Changing a nanobody against a Rhodobacterales PH domain-containing protein

The target is a PH domain-containing protein from Rhodobacterales, possibly just one domain of it: MEKFNFIVDVMNNGPIERMESFVHEEFLFFKEYGMQDRGEWLSEIRELVEGDWQFKEPNLVAENEDVLVFNHIVLDDGQKFRVTAVNFSKDGQTWRLSTHRTLIKD

The starting nanobody, numbered sequentially rather than by an antibody scheme: QVQLVESGGGLVQVGGSLRLSCVVSGSISSKSVMGWYRQAPGKRREMVADINSRGGTYYAGSVKGRFTISRDNAKKTSYLQMNNVKPEDTGVYYCRLLSRDFYWGQGTQVTVSS

Predicted structure:
């Protein structure tokens, strides 16, 4: 709940520097099209935070000290997907992230 | 409406070079990530290269040192220079824009022949 609210607030409102101390040095993000390390991921989300990105319908699924699961809506070429983000913590920091998406039929 | 159109795909010999272009039409934020992704038959689509609005670049390990991504913000265009191509570079190449949403081109075929 605290980590979920923090992530949503930083991504929607910035600044991205609020996020950097919470991302583990060994961070890896596993996604449909590949993998990003800490530098790649932070560089990408900086563009989103400094741009016009906003979470659509963010919804907490589960949170404790080890794991955070939430979902949100993404538009991809105009099609809606529900994206589920699964975060694992190490040393109180986000250590592993994976995302999985399913098409939402209108 | 944002639209992405790739060009420059085709047949290229092993060790050769090819340059792909992607033109973005429509209104986009200056803060965006442009990229190139590829999909070989029977395989998952994978990232090849990304470039942020400040010119920072990121490459898949399999193409690093051989491919160069660049962008021209005034023309809203990204380029992928493919040098020393290998058979495993064969696939459909998609440009991608990440801004408020995800946007993809329709893809351009690259075929590396021996």
């Amino acid at each position: 709940m605290e980590k979920f609210n923090f992530i949503v607030d930083v991504m929607n409102n910035g600044p991205i520097e609020r996020m950097e101390s919470f991302v583990h040095e060994e961070f890896l993000f596993f996604k449909e099209y590949g993998m990003q390390d800490r530098g790649e991921w932070l560089s990408e989300i900086r563009e989103l935070v400094e741009g016009d990105w906003q979470f659509k319908e963010p919804n907490l699924v589960a949170e404790n000290e080890d794991v955070l699961v939430f979902n949100h809506i993404v538009l991809d070429d105009g099609q809606k997907f529900r994206v589920t983000a699964v975060n694992f913590s190490k040393d109180g920091q986000t250590w592993r992230l994976s995302t999985h998406r399913t098409l939402i039929k209108d | 409406q944002v639209q992405l159109v790739e060009s420059g795909g085709g047949l290229v010999q092993v060790g050769g070079s090819l340059r792909l272009s992607c033109v973005v039409s429509g209104s986009i934020s200056s803060k965006s990530v442009m990229g190139w992704y590829r999909q070989a038959p029977g395989k998952r689509r994978e990232m090849v290269a990304d470039i942020n609005s400040r010119g920072g670049t990121y490459y898949a390990g399999s193409v690093k040192g051989r491919f160069t991504i660049s962008r021209d913000n005034a023309k809203k265009t990204s380029y992928l220079q493919m040098n020393n191509v290998k058979p495993e570079d064969t696939g459909v190449y998609y440009c991608r824009l990440l801004s408020r949403d995800f946007y993809w081109g329709q893809g351009t075929q690259v075929t590396v022949s021996s």

All structures and outcomes here are computed predictions, not measurements.

1. S53R replaces Ser53 in the binder's CDR2, which hydrogen-bonds to target Glu47 through both backbone and side chain. Taken on its own, the change is predicted to strongly disfavor binding. No reliable pose emerges. Arginine complements glutamate in charge, but probably cannot fit where the small hydroxyl does.

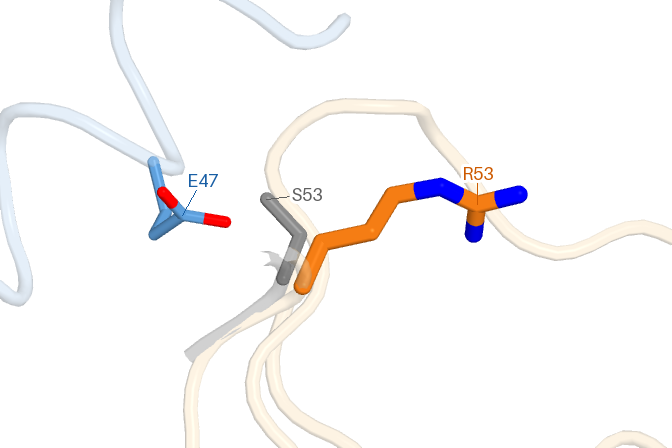
S53R near target Glu47, overlaid on the earlier pose, with the old side chain gray, the new one orange and target residues blue. These views use one predicted model apiece and draw its polar contacts as dashes; some don't hold up in repeat predictions, and the text doesn't count them.

2. R100V changes CDR3's Arg100, which trades backbone hydrogen bonds with target Asp52 and lies against Asp52 and Gln54, near the like-charged Lys56. Here is the call: predicted binding is sharply down. The model cannot place this candidate with confidence. A short, branched valine may neither cover Asp52 nor support the same loop shape.

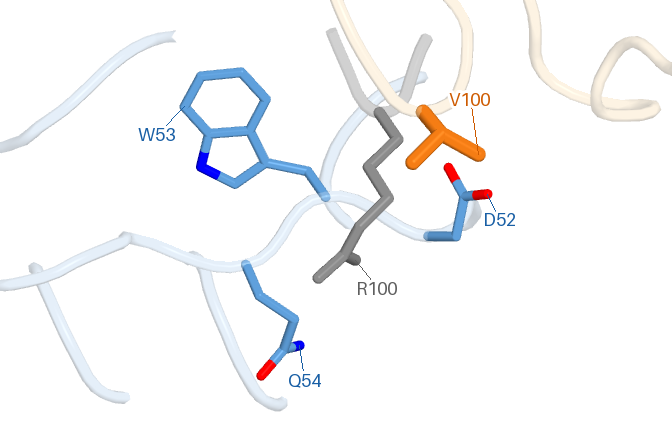
R100V overlaid on the earlier pose, with target Asp52, Trp53 and Gln54.

3. Next door, Asp101 forms a salt bridge with target Lys56 and rests against Leu75. With D101V, predicted binding comes out much weaker than for the running best, and the docking is uncertain. Valine could suit the leucine, but it gives up the charge pairing, a likely cost.

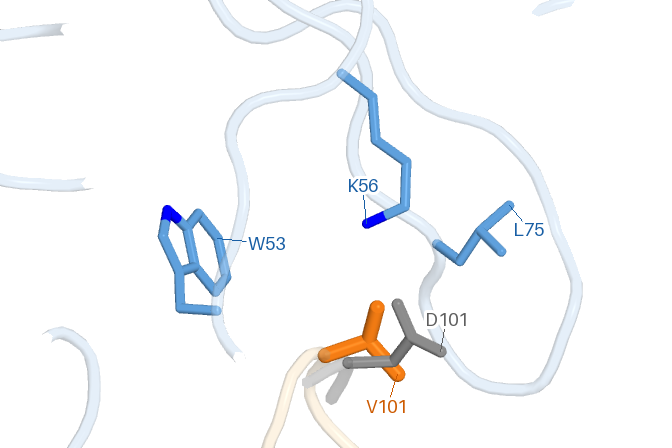
D101V overlaid on the earlier pose, with target Trp53, Lys56 and Leu75.

4. The binder is altered by K31N in CDR1, where Lys31 contacts target Glu50 and Gly51 and salt-bridges to Glu50. Its modelled grip is loosened greatly, leaving no trustworthy pose. Asparagine presumably lacks the reach and positive charge that suit this acidic stretch. The starting design remains the running best.

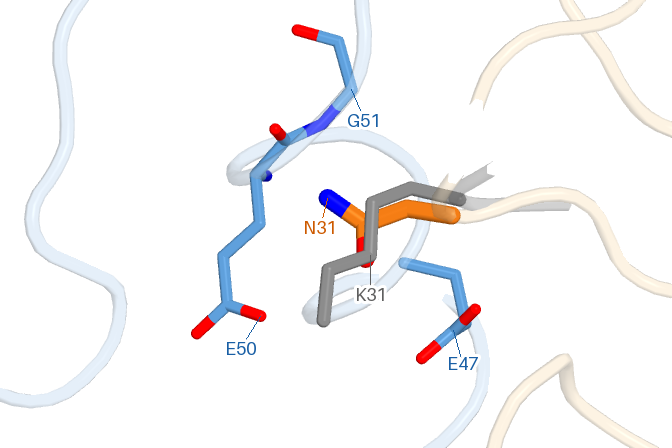
K31N overlaid on the earlier pose, with target Glu47, Glu50 and Gly51.

5. S32N changes CDR1's Ser32, whose backbone hydrogen-bonds to target Glu47. By itself, it appears to favor binding strongly in the prediction, and it becomes the running best. Asn32 keeps the same bond. Elsewhere, binder Arg54 gains contact with target Arg46, and Tyr58 with Met35 and Gln36. Binder Lys31 loses its salt bridge, and framework Arg44 and Arg45 lose contacts with target Glu32 and Tyr33. The local contacts don't explain the gain; asparagine may help settle the loop.

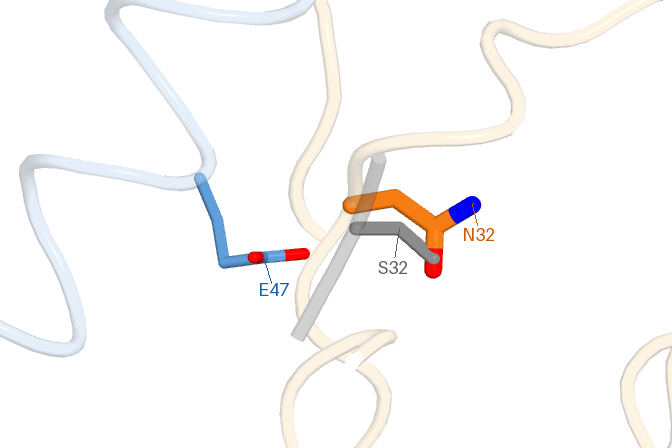
S32N beside target Glu47.

6. D101E lengthens the CDR3 aspartate that pairs with target Lys56 and touches Leu75. The computed call is that binding is far down, with no dependable pose. The charge is preserved, so together with D101V this suggests that the position needs aspartate's geometry as well.

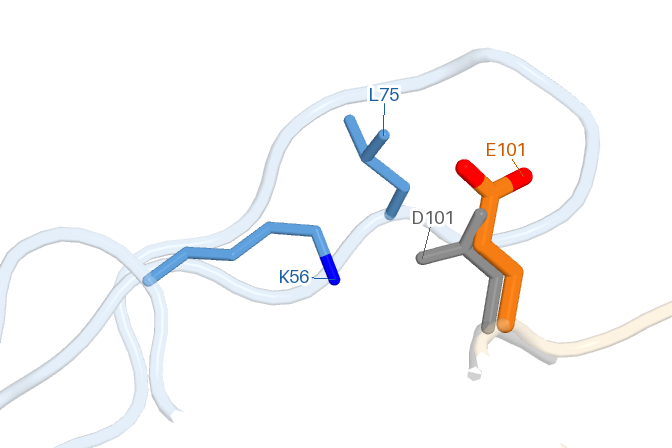
D101E with target Lys56 and Leu75.

7. CDR3's Ser99 hydrogen-bonds to target Asp52 in the running best. With S99G, predicted binding comes out stronger, and the change is carried forward. Gly99 only grazes target Leu48, Asp52 and Trp53. Binder Val33 gains contact with target Glu44, Arg45 with Tyr33, and Tyr58 with the Gly39 backbone. Meanwhile binder Ser29 eases off Asp52, and Arg54 loses its Arg46 contact and a salt bridge to Glu47. Extra room or backbone freedom may be worth more here than the serine's bond.

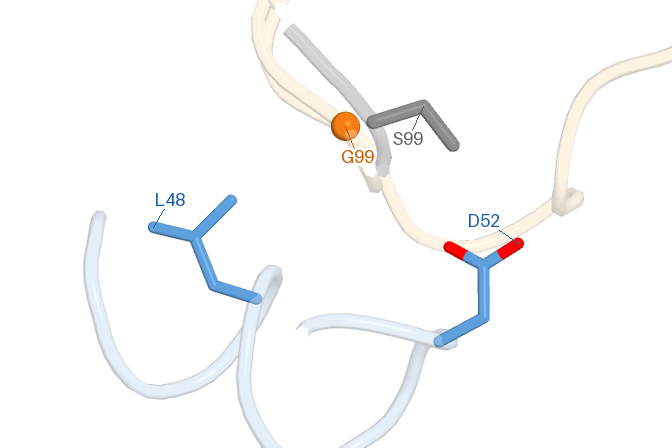
S99G with target Leu48 and Asp52.

8. Y58F removes the hydroxyl from CDR2's Tyr58, which hydrogen-bonds to the target's Gly39 backbone and leans on Glu40 and Ser43. The binder's predicted grip is loosened. Phe58 still lies along all of these residues but cannot make the bond. That probably outweighs a new salt bridge from binder Arg100 to target Asp52 and a backbone bond from Trp104 to Asp77.

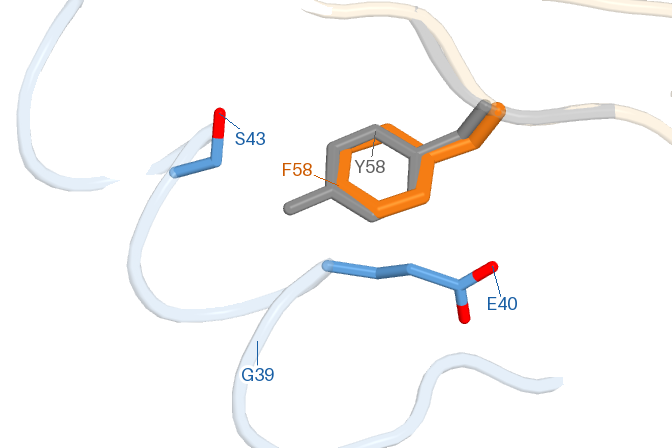
Y58F with target Gly39, Glu40 and Ser43.

9. D50Y replaces CDR2's Asp50, which sits close to the like-charged target Glu44. Taken alone, it appears to disfavor binding in the model. Tyr50 merely brushes the target's Lys31, Gln36 and Glu44, while binder Tyr58 loses its Gly39 bond and its packing against Ser43. The bulky ring seems to disturb that neighbor, costing more than any relief from repulsion.

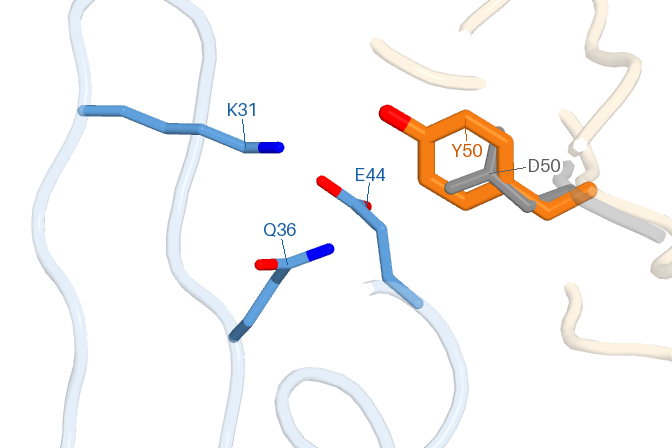
D50Y with the target's Lys31, Gln36 and Glu44.

10. N52R changes CDR2's Asn52, which hydrogen-bonds to target Ser43 and touches Glu47. The call here is that predicted binding is up, making this candidate the running best. Arg52 keeps the Ser43 bond, adds one to the Glu40 backbone, and stretches across Ser43, Glu44 and Glu47. A long, positive side chain plausibly suits this acidic helix, even though binder Asp50 now sits near Glu40 and Tyr58 packs less against Ser43.

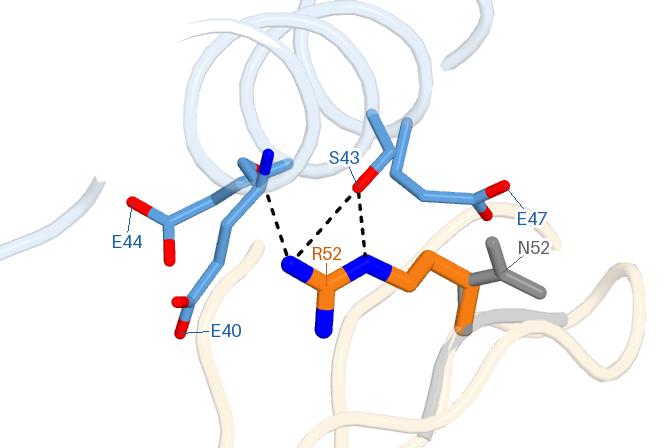
N52R with target Glu40, Ser43, Glu44 and Glu47.

11. Ser29, in the CDR1 region, makes only glancing contact with target Gly51 and Asp52. With S29Q, modelled binding comes out much weaker than for the running best. Gln29 presses against both and hydrogen-bonds to the Asp52 backbone, and framework Met47 gains a backbone bond with target Tyr33. However, binder Arg100 loses its own backbone's bond to Asp52. Glutamine may be competing with CDR3 for this loop.

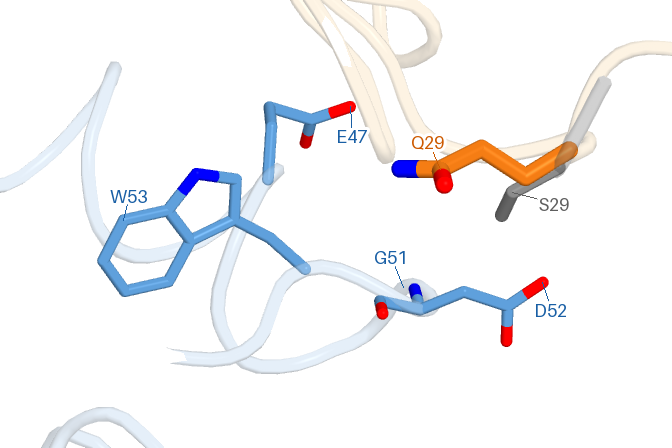
S29Q with target Glu47, Gly51, Asp52 and Trp53.

12. The binder is altered by N32D, at the CDR1 asparagine whose backbone bonds to target Glu47. Its expected grip is loosened severely, and the model settles on no convincing pose. Aspartate is about the same size, so the likely problem is negative charge beside Glu47, which neither serine nor asparagine brings.

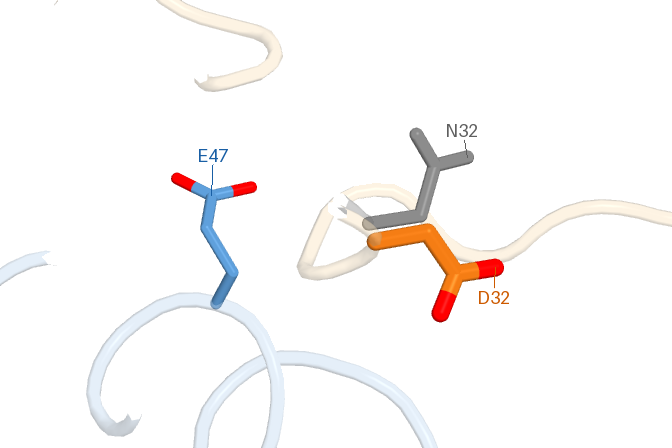
N32D overlaid on the earlier pose, with target Glu47.

13. R100H returns to CDR3's Arg100, which now lies against target Asp52 and exchanges backbone hydrogen bonds with it. On its own, the change is predicted to disfavor binding. His100 keeps the packing but not the bonds, and framework Trp104 slips off target Asp77. The shorter, mostly neutral ring probably holds the loop less well.

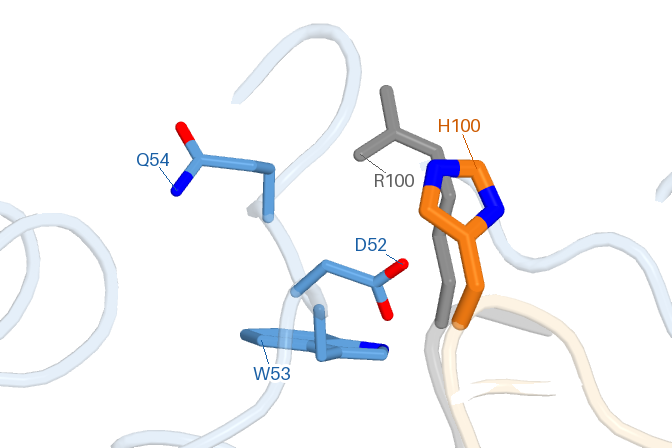
R100H with target Asp52, Trp53 and Gln54.

14. G99L puts a large side chain on CDR3's Gly99, which only skims target Leu48, Asp52 and Trp53. The prediction is that binding is steeply down, without a credible pose. Since glycine also beats serine, this spot likely has little room or needs a flexible backbone, despite its greasy neighbors.

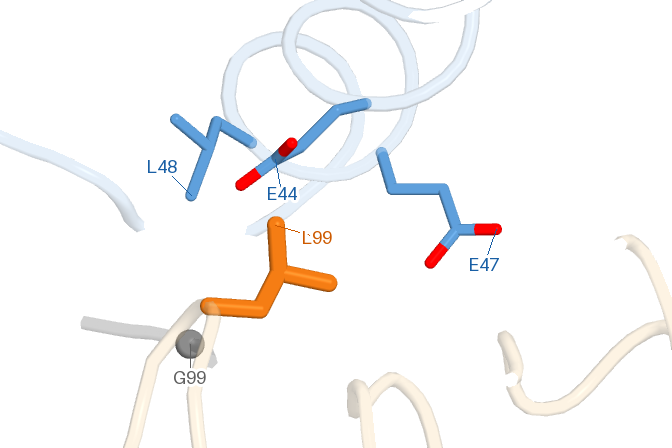
G99L with target Glu44, Glu47 and Leu48.

15. At the base of CDR3, Arg96 salt-bridges to target Asp76 while sitting near the like-charged Arg101. With R96H, computed binding comes out far weaker than for the running best, and the placement is unreliable. Histidine is probably too short and too weakly charged to keep the bridge.

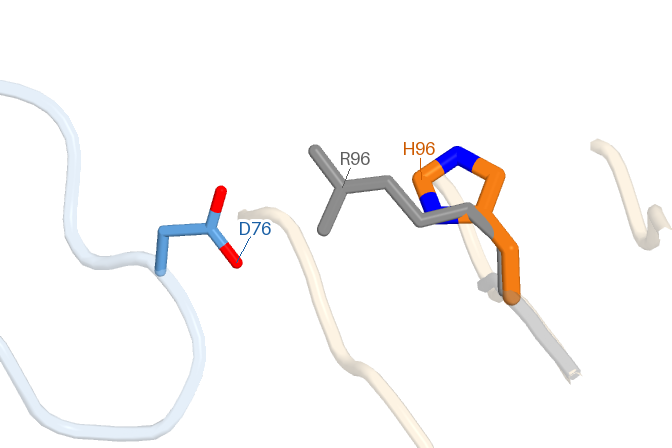
R96H overlaid on the earlier pose, with target Asp76.

16. R100Y swaps Arg100, the CDR3 residue that packs against and hydrogen-bonds with target Asp52, for tyrosine. The binder's modelled grip is loosened. Tyr100 contacts Asp52 and Lys56, and binder Trp104 gains a backbone bond to target Asp77, but the Asp52 bonds disappear. As with valine and histidine, the replacement seems unable to support the arrangement that arginine does.

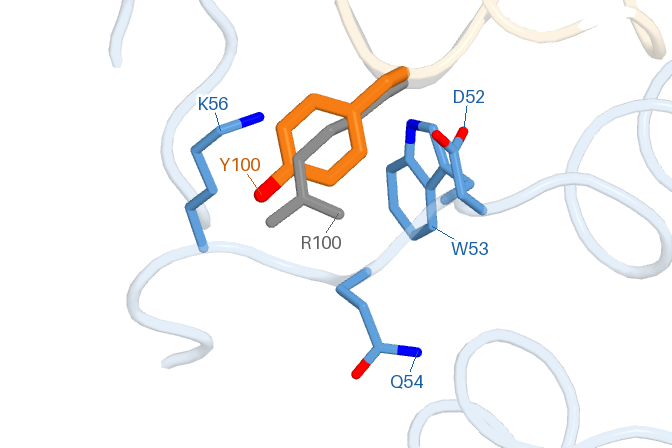
R100Y with target Asp52, Trp53, Gln54 and Lys56.

The best design overall is candidate 10, carrying S32N, N52R and S99G. It has a confidently modelled interface and is predicted to bind far better than the start: QVQLVESGGGLVQVGGSLRLSCVVSGSISSKNVMGWYRQAPGKRREMVADIRSRGGTYYAGSVKGRFTISRDNAKKTSYLQMNNVKPEDTGVYYCRLLGRDFYWGQGTQVTVSS

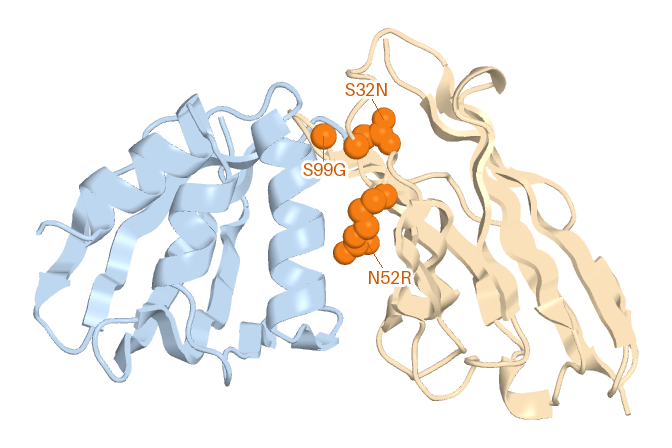
The final complex, with the target pale blue, the binder pale orange and the changed side chains as orange spheres.

So what does this target want? Along its acidic helix, from Gly39 to Glu50, the predictions favor positive or neutral polar groups of the right size. On the binder, that means lysine at 31, asparagine at 32, arginine at 52, a small serine at 53 and tyrosine, with its hydroxyl, at 58.

In CDR3 they favor Arg96 opposite target Asp76, glycine at 99, Arg100 against Asp52, and Asp101 paired with Lys56. Binder Phe102 makes backbone bonds with target Leu75 and Asp77, and framework Tyr37, Arg45 and Trp104 surround target Tyr33, though none of these positions is varied here.

The predictions argue against extra bulk at binder positions 29, 50, 53 and 99, negative charge at 32, and even the conservative glutamate at 101. They also disfavor gaining a contact at the expense of the hydrogen bonds that binder Tyr58 and Arg100 already make.